Mutating a minibinder against a DUF4332 domain-containing protein

The starting design is a three-helix minibinder of 65 residues, and its target is a DUF4332 domain-containing protein from Aphanocapsa feldmannii.

Target sequence: MLPDVPRHLRQEARALEACGIDSWAALSRLDDGALARAVRLHGADLRRLRRLRGQALLMQGTGLAVHEAAALLYAGIADVKGLATSQPEQLHRHIGRLTRALGGRAIPCPSLATVQRWVVAARRCRG

Starting binder sequence: NSARTFNGRIYALITTAFAIDEMREIDPKKADKLAKYREEMAEAFREGDVDGFLEALEKFNDLAE

A model of the two together, with the target as the first chain:
Amino acid sequence: MLPDVPRHLRQEARALEACGIDSWAALSRLDDGALARAVRLHGADLRRLRRLRGQALLMQGTGLAVHEAAALLYAGIADVKGLATSQPEQLHRHIGRLTRALGGRAIPCPSLATVQRWVVAARRCRG
Amino acid sequence: NSARTFNGRIYALITTAFAIDEMREIDPKKADKLAKYREEMAEAFREGDVDGFLEALEKFNDLAE
């Protein structure tokens, strides 16, 4: 089973396991045809599978934790290239607005230094 | 197990937000009910109430299924 997946995504995790996918690294390698097969064969939701793969792609490219990758996806950063081409100050402000909208002050906004490290890691990954 | 940790609770807050956005396209009234449980999760998180967070998440999950 794909680790760390919340219960409301359990159907997606089960569909991926049925396709032999039990790690974020393996998920990051699936193409759209493989995701469509998981939907057809096991009843998973395609949009949710695409988001989980987006998390996997970000995690594998930069070493981000699963919650960090999910936050970036919610902010509209879909892959390592998108992160690498971001301006850290602008991304930091955008994430701050979105995390505040998600839970007021419940979700700590990553610092500018943290966002800078993410962008540097993404740039290093791409060369 | 993962939802009990600080980072796991953050992940749950983000993924439940995605789930609510999806539900608004299908059933806005159900999305409003889910949003009430998510607000309970967010309040429990702000207070450091791990058990309260997990209880609200369970209510969210029960309704979402």

Every structure here, and every gain, loss or tie in binding, is computed rather than measured.

Binder helix 1 lies across the target. Its I10, Y11, I14 and F18 meet a helical surface that includes target H67, A70, A71, L73 and Y74, while its E22 and E25 pair with target arginines. Helix 2 reaches the target stretch from L102 to P108, and the end of helix 3 sits beside target loop residues R7 and H8.

Each variant is made from, and compared with, the best design so far, called the reference. Mutations always refer to the binder.

1. As far as predicted binding goes, E58P is neutral. Glutamate and proline alike only graze target R7 from helix 3, so little is at stake locally. Shifts elsewhere, including a lost hydrogen bond from binder T15 to target H8, have no evident net cost. The starting design remains the reference.

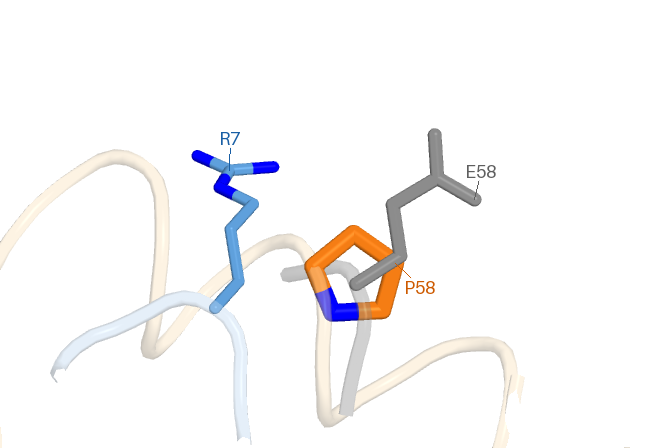
E58P beside target R7, with the old side chain in gray, the new one in orange and the target in blue. The close-ups each come from a single predicted structure, whose polar contacts are dashed; the discussion ignores those that don't recur across predictions.

2. Against the reference, the S2L/Y11K variant loses heavily on predicted affinity and is dropped. Binder S2, in a loop, touches target D4. Binder Y11, on helix 1, nestles among target P6, V66, H67 and A70 and hydrogen-bonds to target Q55. The variant cannot be placed reliably, so its contacts are unknown. Trading a well-enclosed ring for a flexible, charged lysine is the likelier cause, though the mutations are not separated.

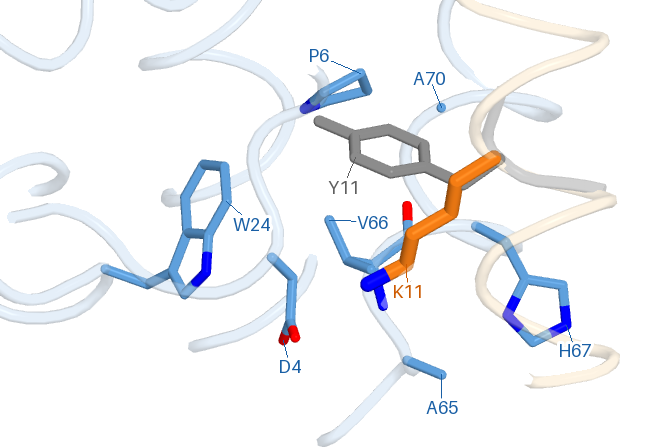
Y11K overlaid on the reference pose, with target residues including P6, V66, H67 and A70.

3. With I14D, the binder is predicted to underperform the reference by a wide margin, and the mutation is discarded. The helix 1 isoleucine covers target A70 and A71, whereas the aspartate variant yields no trustworthy pose. Burying a carboxylate means stripping away its water, and two alanine methyl groups probably offer nothing in return.

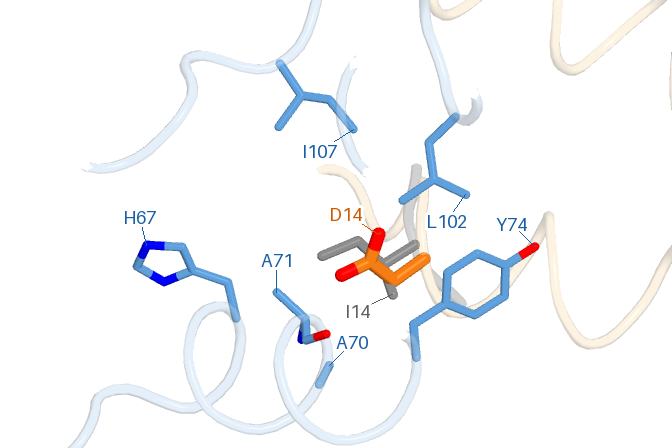
I14D overlaid on the reference pose, near target A70, A71 and Y74.

4. The Y11P variant is expected to associate with the target far less readily than the reference, which stays. Again no dependable pose emerges. Proline cannot reproduce the tyrosine's broad packing or its hydrogen bond to target Q55, and it lacks the backbone NH that a helix relies on. Either problem could explain the result.

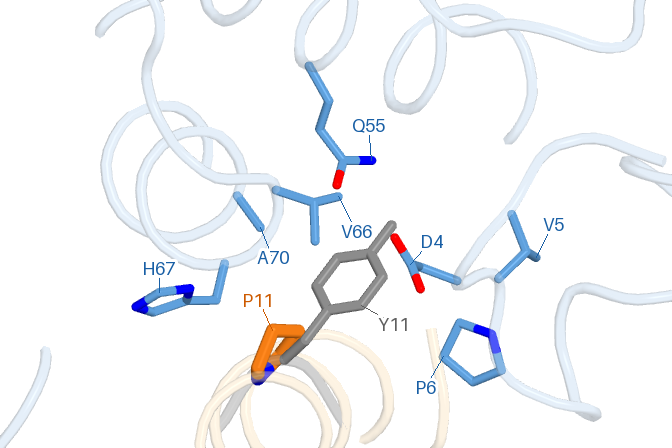
Y11P overlaid on the reference pose, among target P6, Q55, V66, H67 and A70.

5. After E25W, predicted affinity holds, and the reference is unchanged. The glutamate, late in helix 1, forms a salt bridge with target R47, which the tryptophan only brushes. That ion pair seems to contribute little, as is common where water competes for the charges.

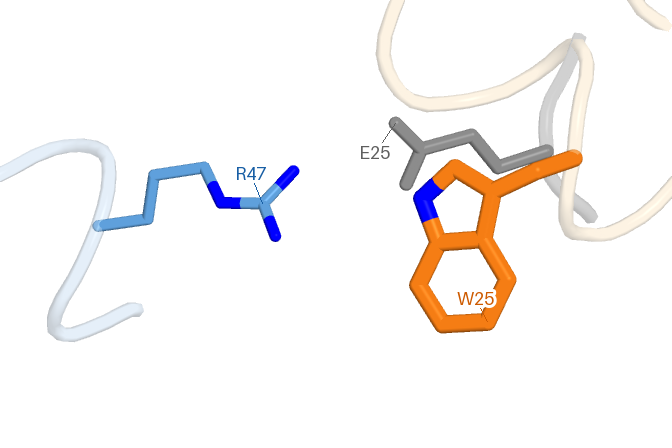
E25W beside target R47.

6. With G8Y/R38H, the modelled affinity for the target rises, and this variant becomes the reference. Binder G8 has no lasting contact, but tyrosine reaches from helix 1 to target D4 and P6. On helix 2, binder R38 rests against target L102 and hydrogen-bonds to its backbone, while histidine hardly reaches it. Aromatic rings pack well against proline, so the tyrosine is a plausible source of the gain, but neither mutation is tested alone.

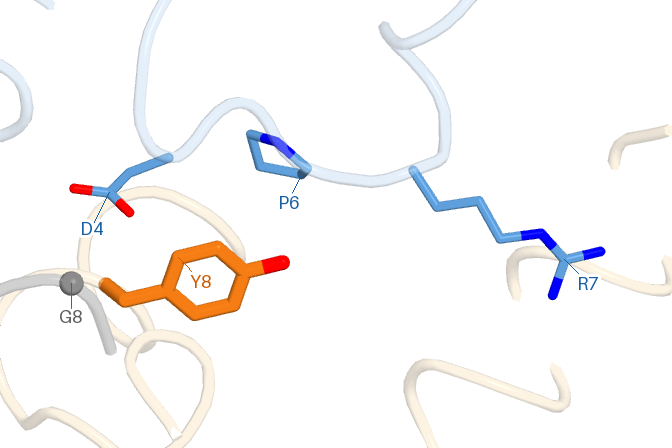
G8Y beside target D4, P6 and R7.

7. For predicted binding, I14M/D21V is strongly detrimental and is not kept. Binder I14 now contacts target A70, A71 and Y74. Methionine keeps the two alanines but exchanges Y74 for target L102, and valine at binder position 21 gives up a faint contact with the same tyrosine. Poorer coverage of target Y74, or methionine's greater flexibility, may be responsible, though the blame cannot be divided.

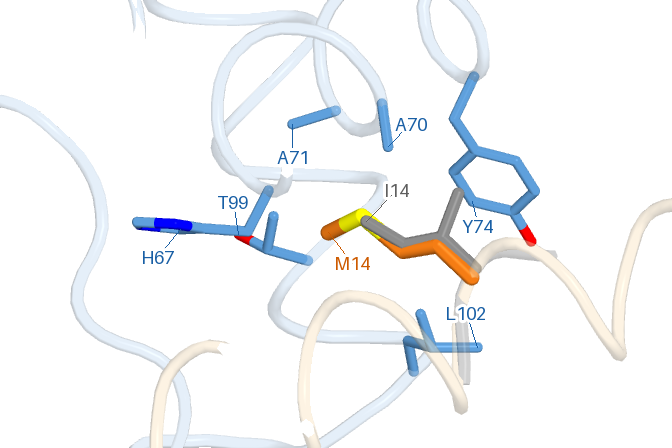
I14M with target residues including A70, A71, Y74 and L102.

8. The N7Q/F45P variant ties with the reference on computed affinity and does not replace it. Glutamine keeps the asparagine's contact with target H67. On helix 2, proline retains the phenylalanine's contact with target A106 but not with I107. Binder L13 picks up target I107, which may compensate.

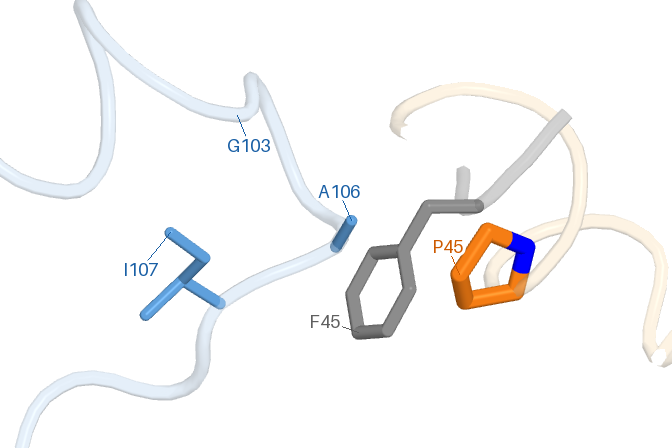
F45P near target G103, A106 and I107.

9. Carrying I10W/T16Q, the binder falls far short of the reference in predicted binding, so both helix 1 mutations are dropped. Tryptophan touches target H67 and I107 as isoleucine does, and glutamine touches target H8 as threonine does. Binder E22 loses its packing against target R48, but the contacts do not explain so large a fall. The bulky tryptophan may simply fit poorly.

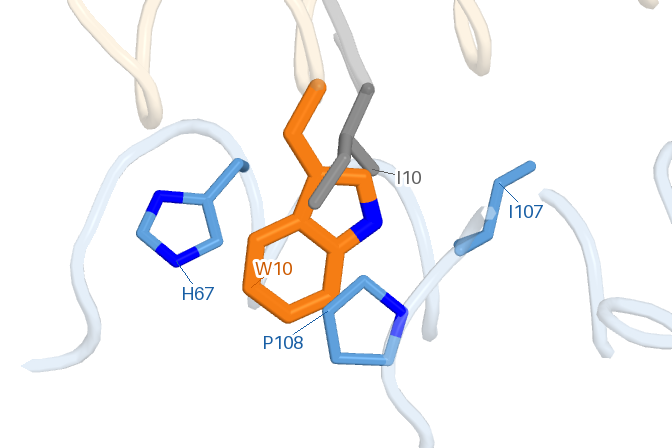
I10W against target H67, I107 and P108.

10. The L13M/E25H variant is predicted to associate about as readily as the reference, which is retained. On helix 1, methionine settles against target L102, which leucine only skims, while histidine loses the salt bridge to target R47. The effects could cancel, but the E25W result suggests that both are small.

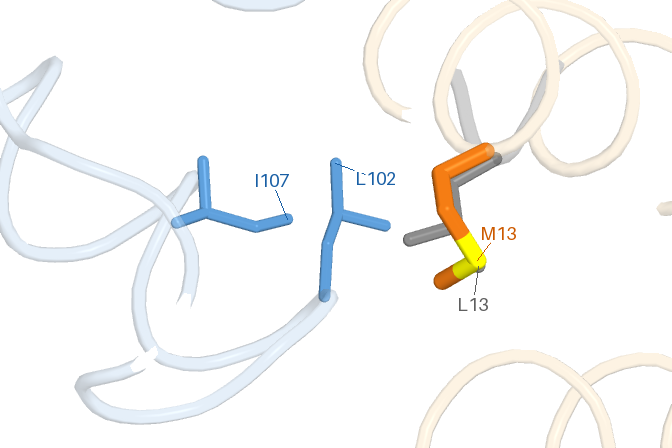
L13M near target L102 and I107.

11. As a result of N61E, predicted affinity increases, and the mutation joins G8Y/R38H in the reference. Just before the change, this helix 3 asparagine merely rests against target R7. Glutamate packs against target R7 and H8, hydrogen-bonds to the backbone of both and to the H8 side chain, and forms a salt bridge with R7. This single mutation earns the credit, probably because a longer side chain brings a good hydrogen-bond acceptor to a loop rich in donors.

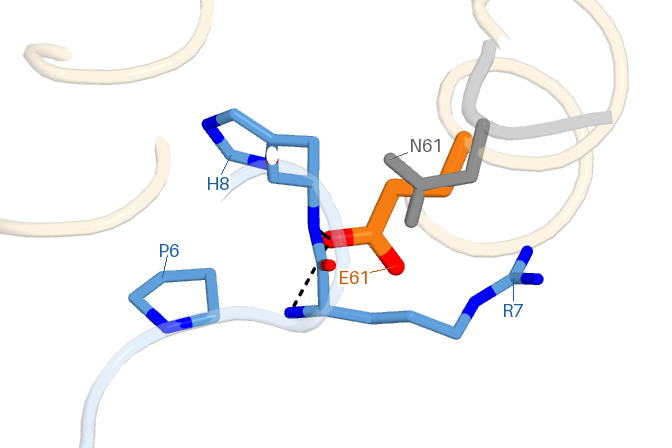
N61E beside target P6, R7 and H8.

12. With D21E, computed affinity stays where it was, as does the reference. Both acids make only glancing contact with target Y74 from helix 1, so the extra methylene appears to add nothing.

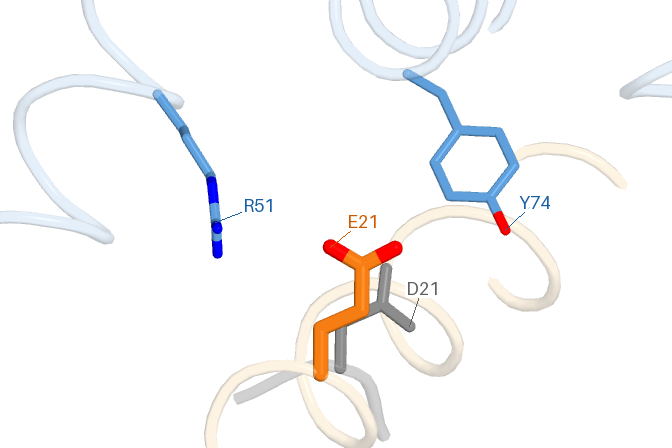
D21E near target R51 and Y74.

13. In terms of predicted binding, T16S/K33E is neutral and is not carried forward. Serine gains a backbone hydrogen bond with target H8, which threonine scarcely touches, and binder position 33 on helix 2 has no steady partner either way. Binder E61 loses its salt bridge to target R7, hinting that its value goes beyond charge pairing.

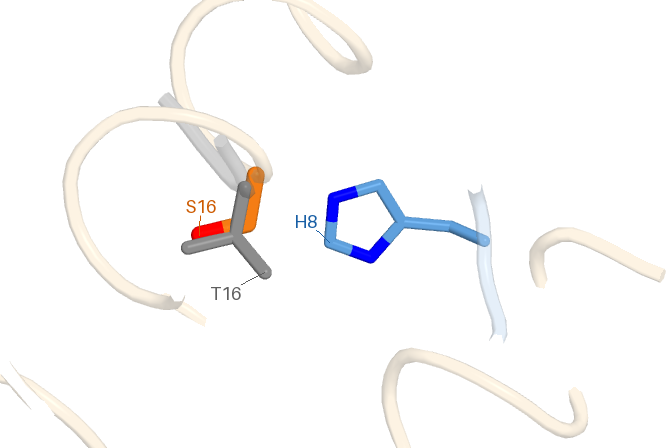
T16S beside target H8.

14. Against the reference, the Y8G/E61Y variant loses on predicted affinity and is set aside. Glycine gives up the packing against target D4 and P6. Tyrosine at binder position 61 still touches target R7 and H8 and bonds to the R7 backbone, but lacks the salt bridge and the hydrogen bonds to H8. The loss fits the earlier gains at these positions without showing which matters more.

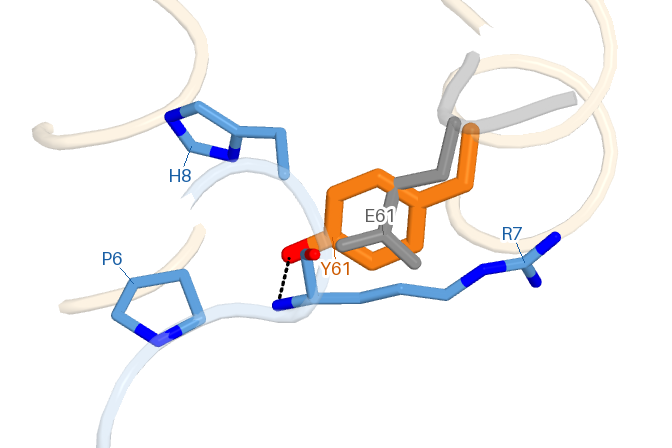
E61Y beside target P6, R7 and H8.

15. With R46Q, the binder is predicted to perform like the reference, so the arginine stays. Glutamine on helix 2 keeps contact with target A106 and lets go of target G103. The arginine has no salt bridge to the target, which may be why its charge is dispensable.

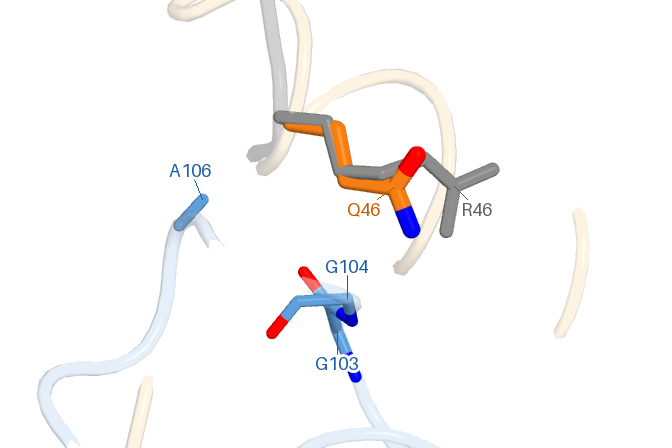
R46Q near target G103, G104 and A106.

16. The D27N variant is expected to associate as readily as the reference and is not adopted. Neither side chain engages the target from this binder loop, so removing the charge presumably leaves the interface alone.

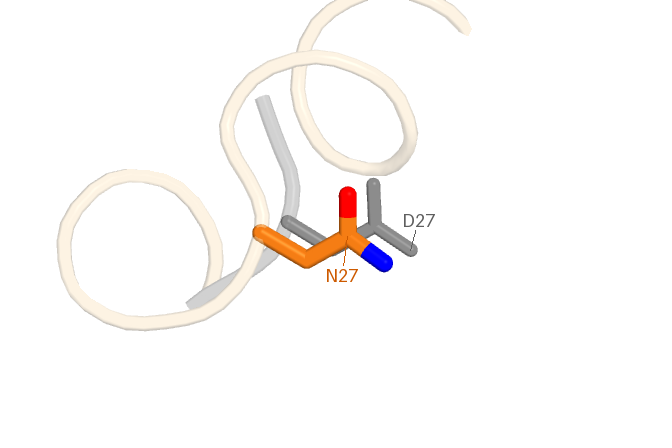
D27N, with no target residue close enough to be drawn.

17. Following A12V/D21E, modelled affinity holds, and the reference stands. Before and after, these helix 1 positions only graze target P6 and Y74, respectively. Binder Y8 trades packing against target P6 for a hydrogen bond to the target D4 backbone, and binder E61 again loses its salt bridge without evident cost.

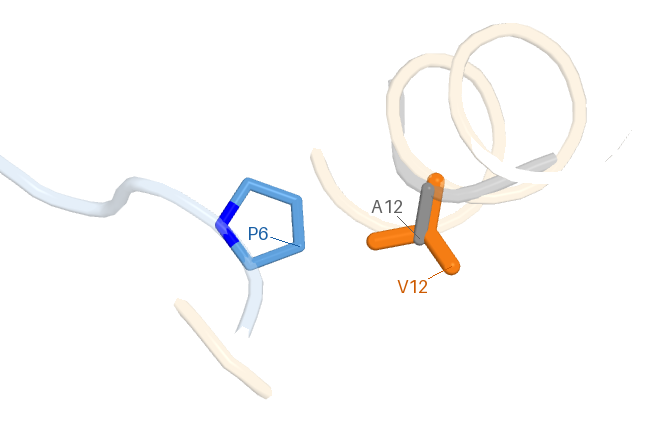
A12V beside target P6.

The best design overall is variant 11, which carries G8Y/R38H/N61E. It is predicted to bind better than the starting design, and its interface is modelled with confidence.

Final binder sequence: NSARTFNYRIYALITTAFAIDEMREIDPKKADKLAKYHEEMAEAFREGDVDGFLEALEKFEDLAE

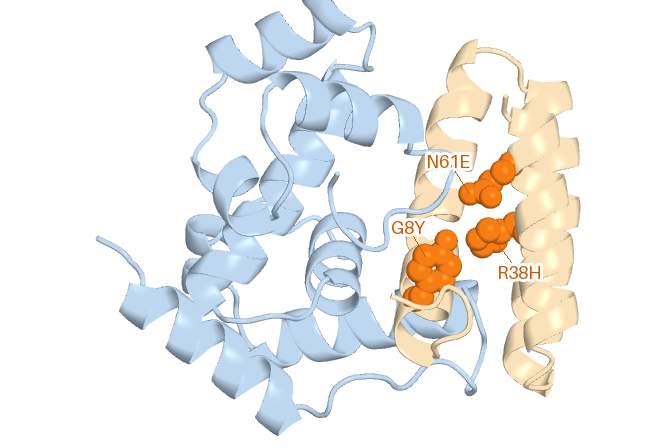
The final complex, with the target in pale blue, the binder in pale orange and the G8Y/R38H/N61E side chains as orange spheres.

The predictions favor a closely fitted, largely nonpolar face on binder helix 1. That means tyrosine at position 11, packing near target P6 and H67 and bonding to Q55, and isoleucine at position 14, over target A70, A71 and Y74. Isoleucine is also the safer choice at binder position 10, although that evidence comes from a double mutation. Binder F18, against target L73 and Y74, and binder E22, paired with target R48 and R51, belong to this interface but are untested.

Around that core, the predictions favor engaging the target loop from D4 to H8, with glutamate at binder position 61 and probably an aromatic ring at position 8, whose benefit is seen only alongside R38H. The substitutions tried at binder positions such as 25, 27, 46 and 58 bring no predicted gain. The changes to avoid are proline at position 11 and an acid at 14, and, on the less direct evidence of paired mutations, lysine at 11, methionine at 14 and tryptophan at 10.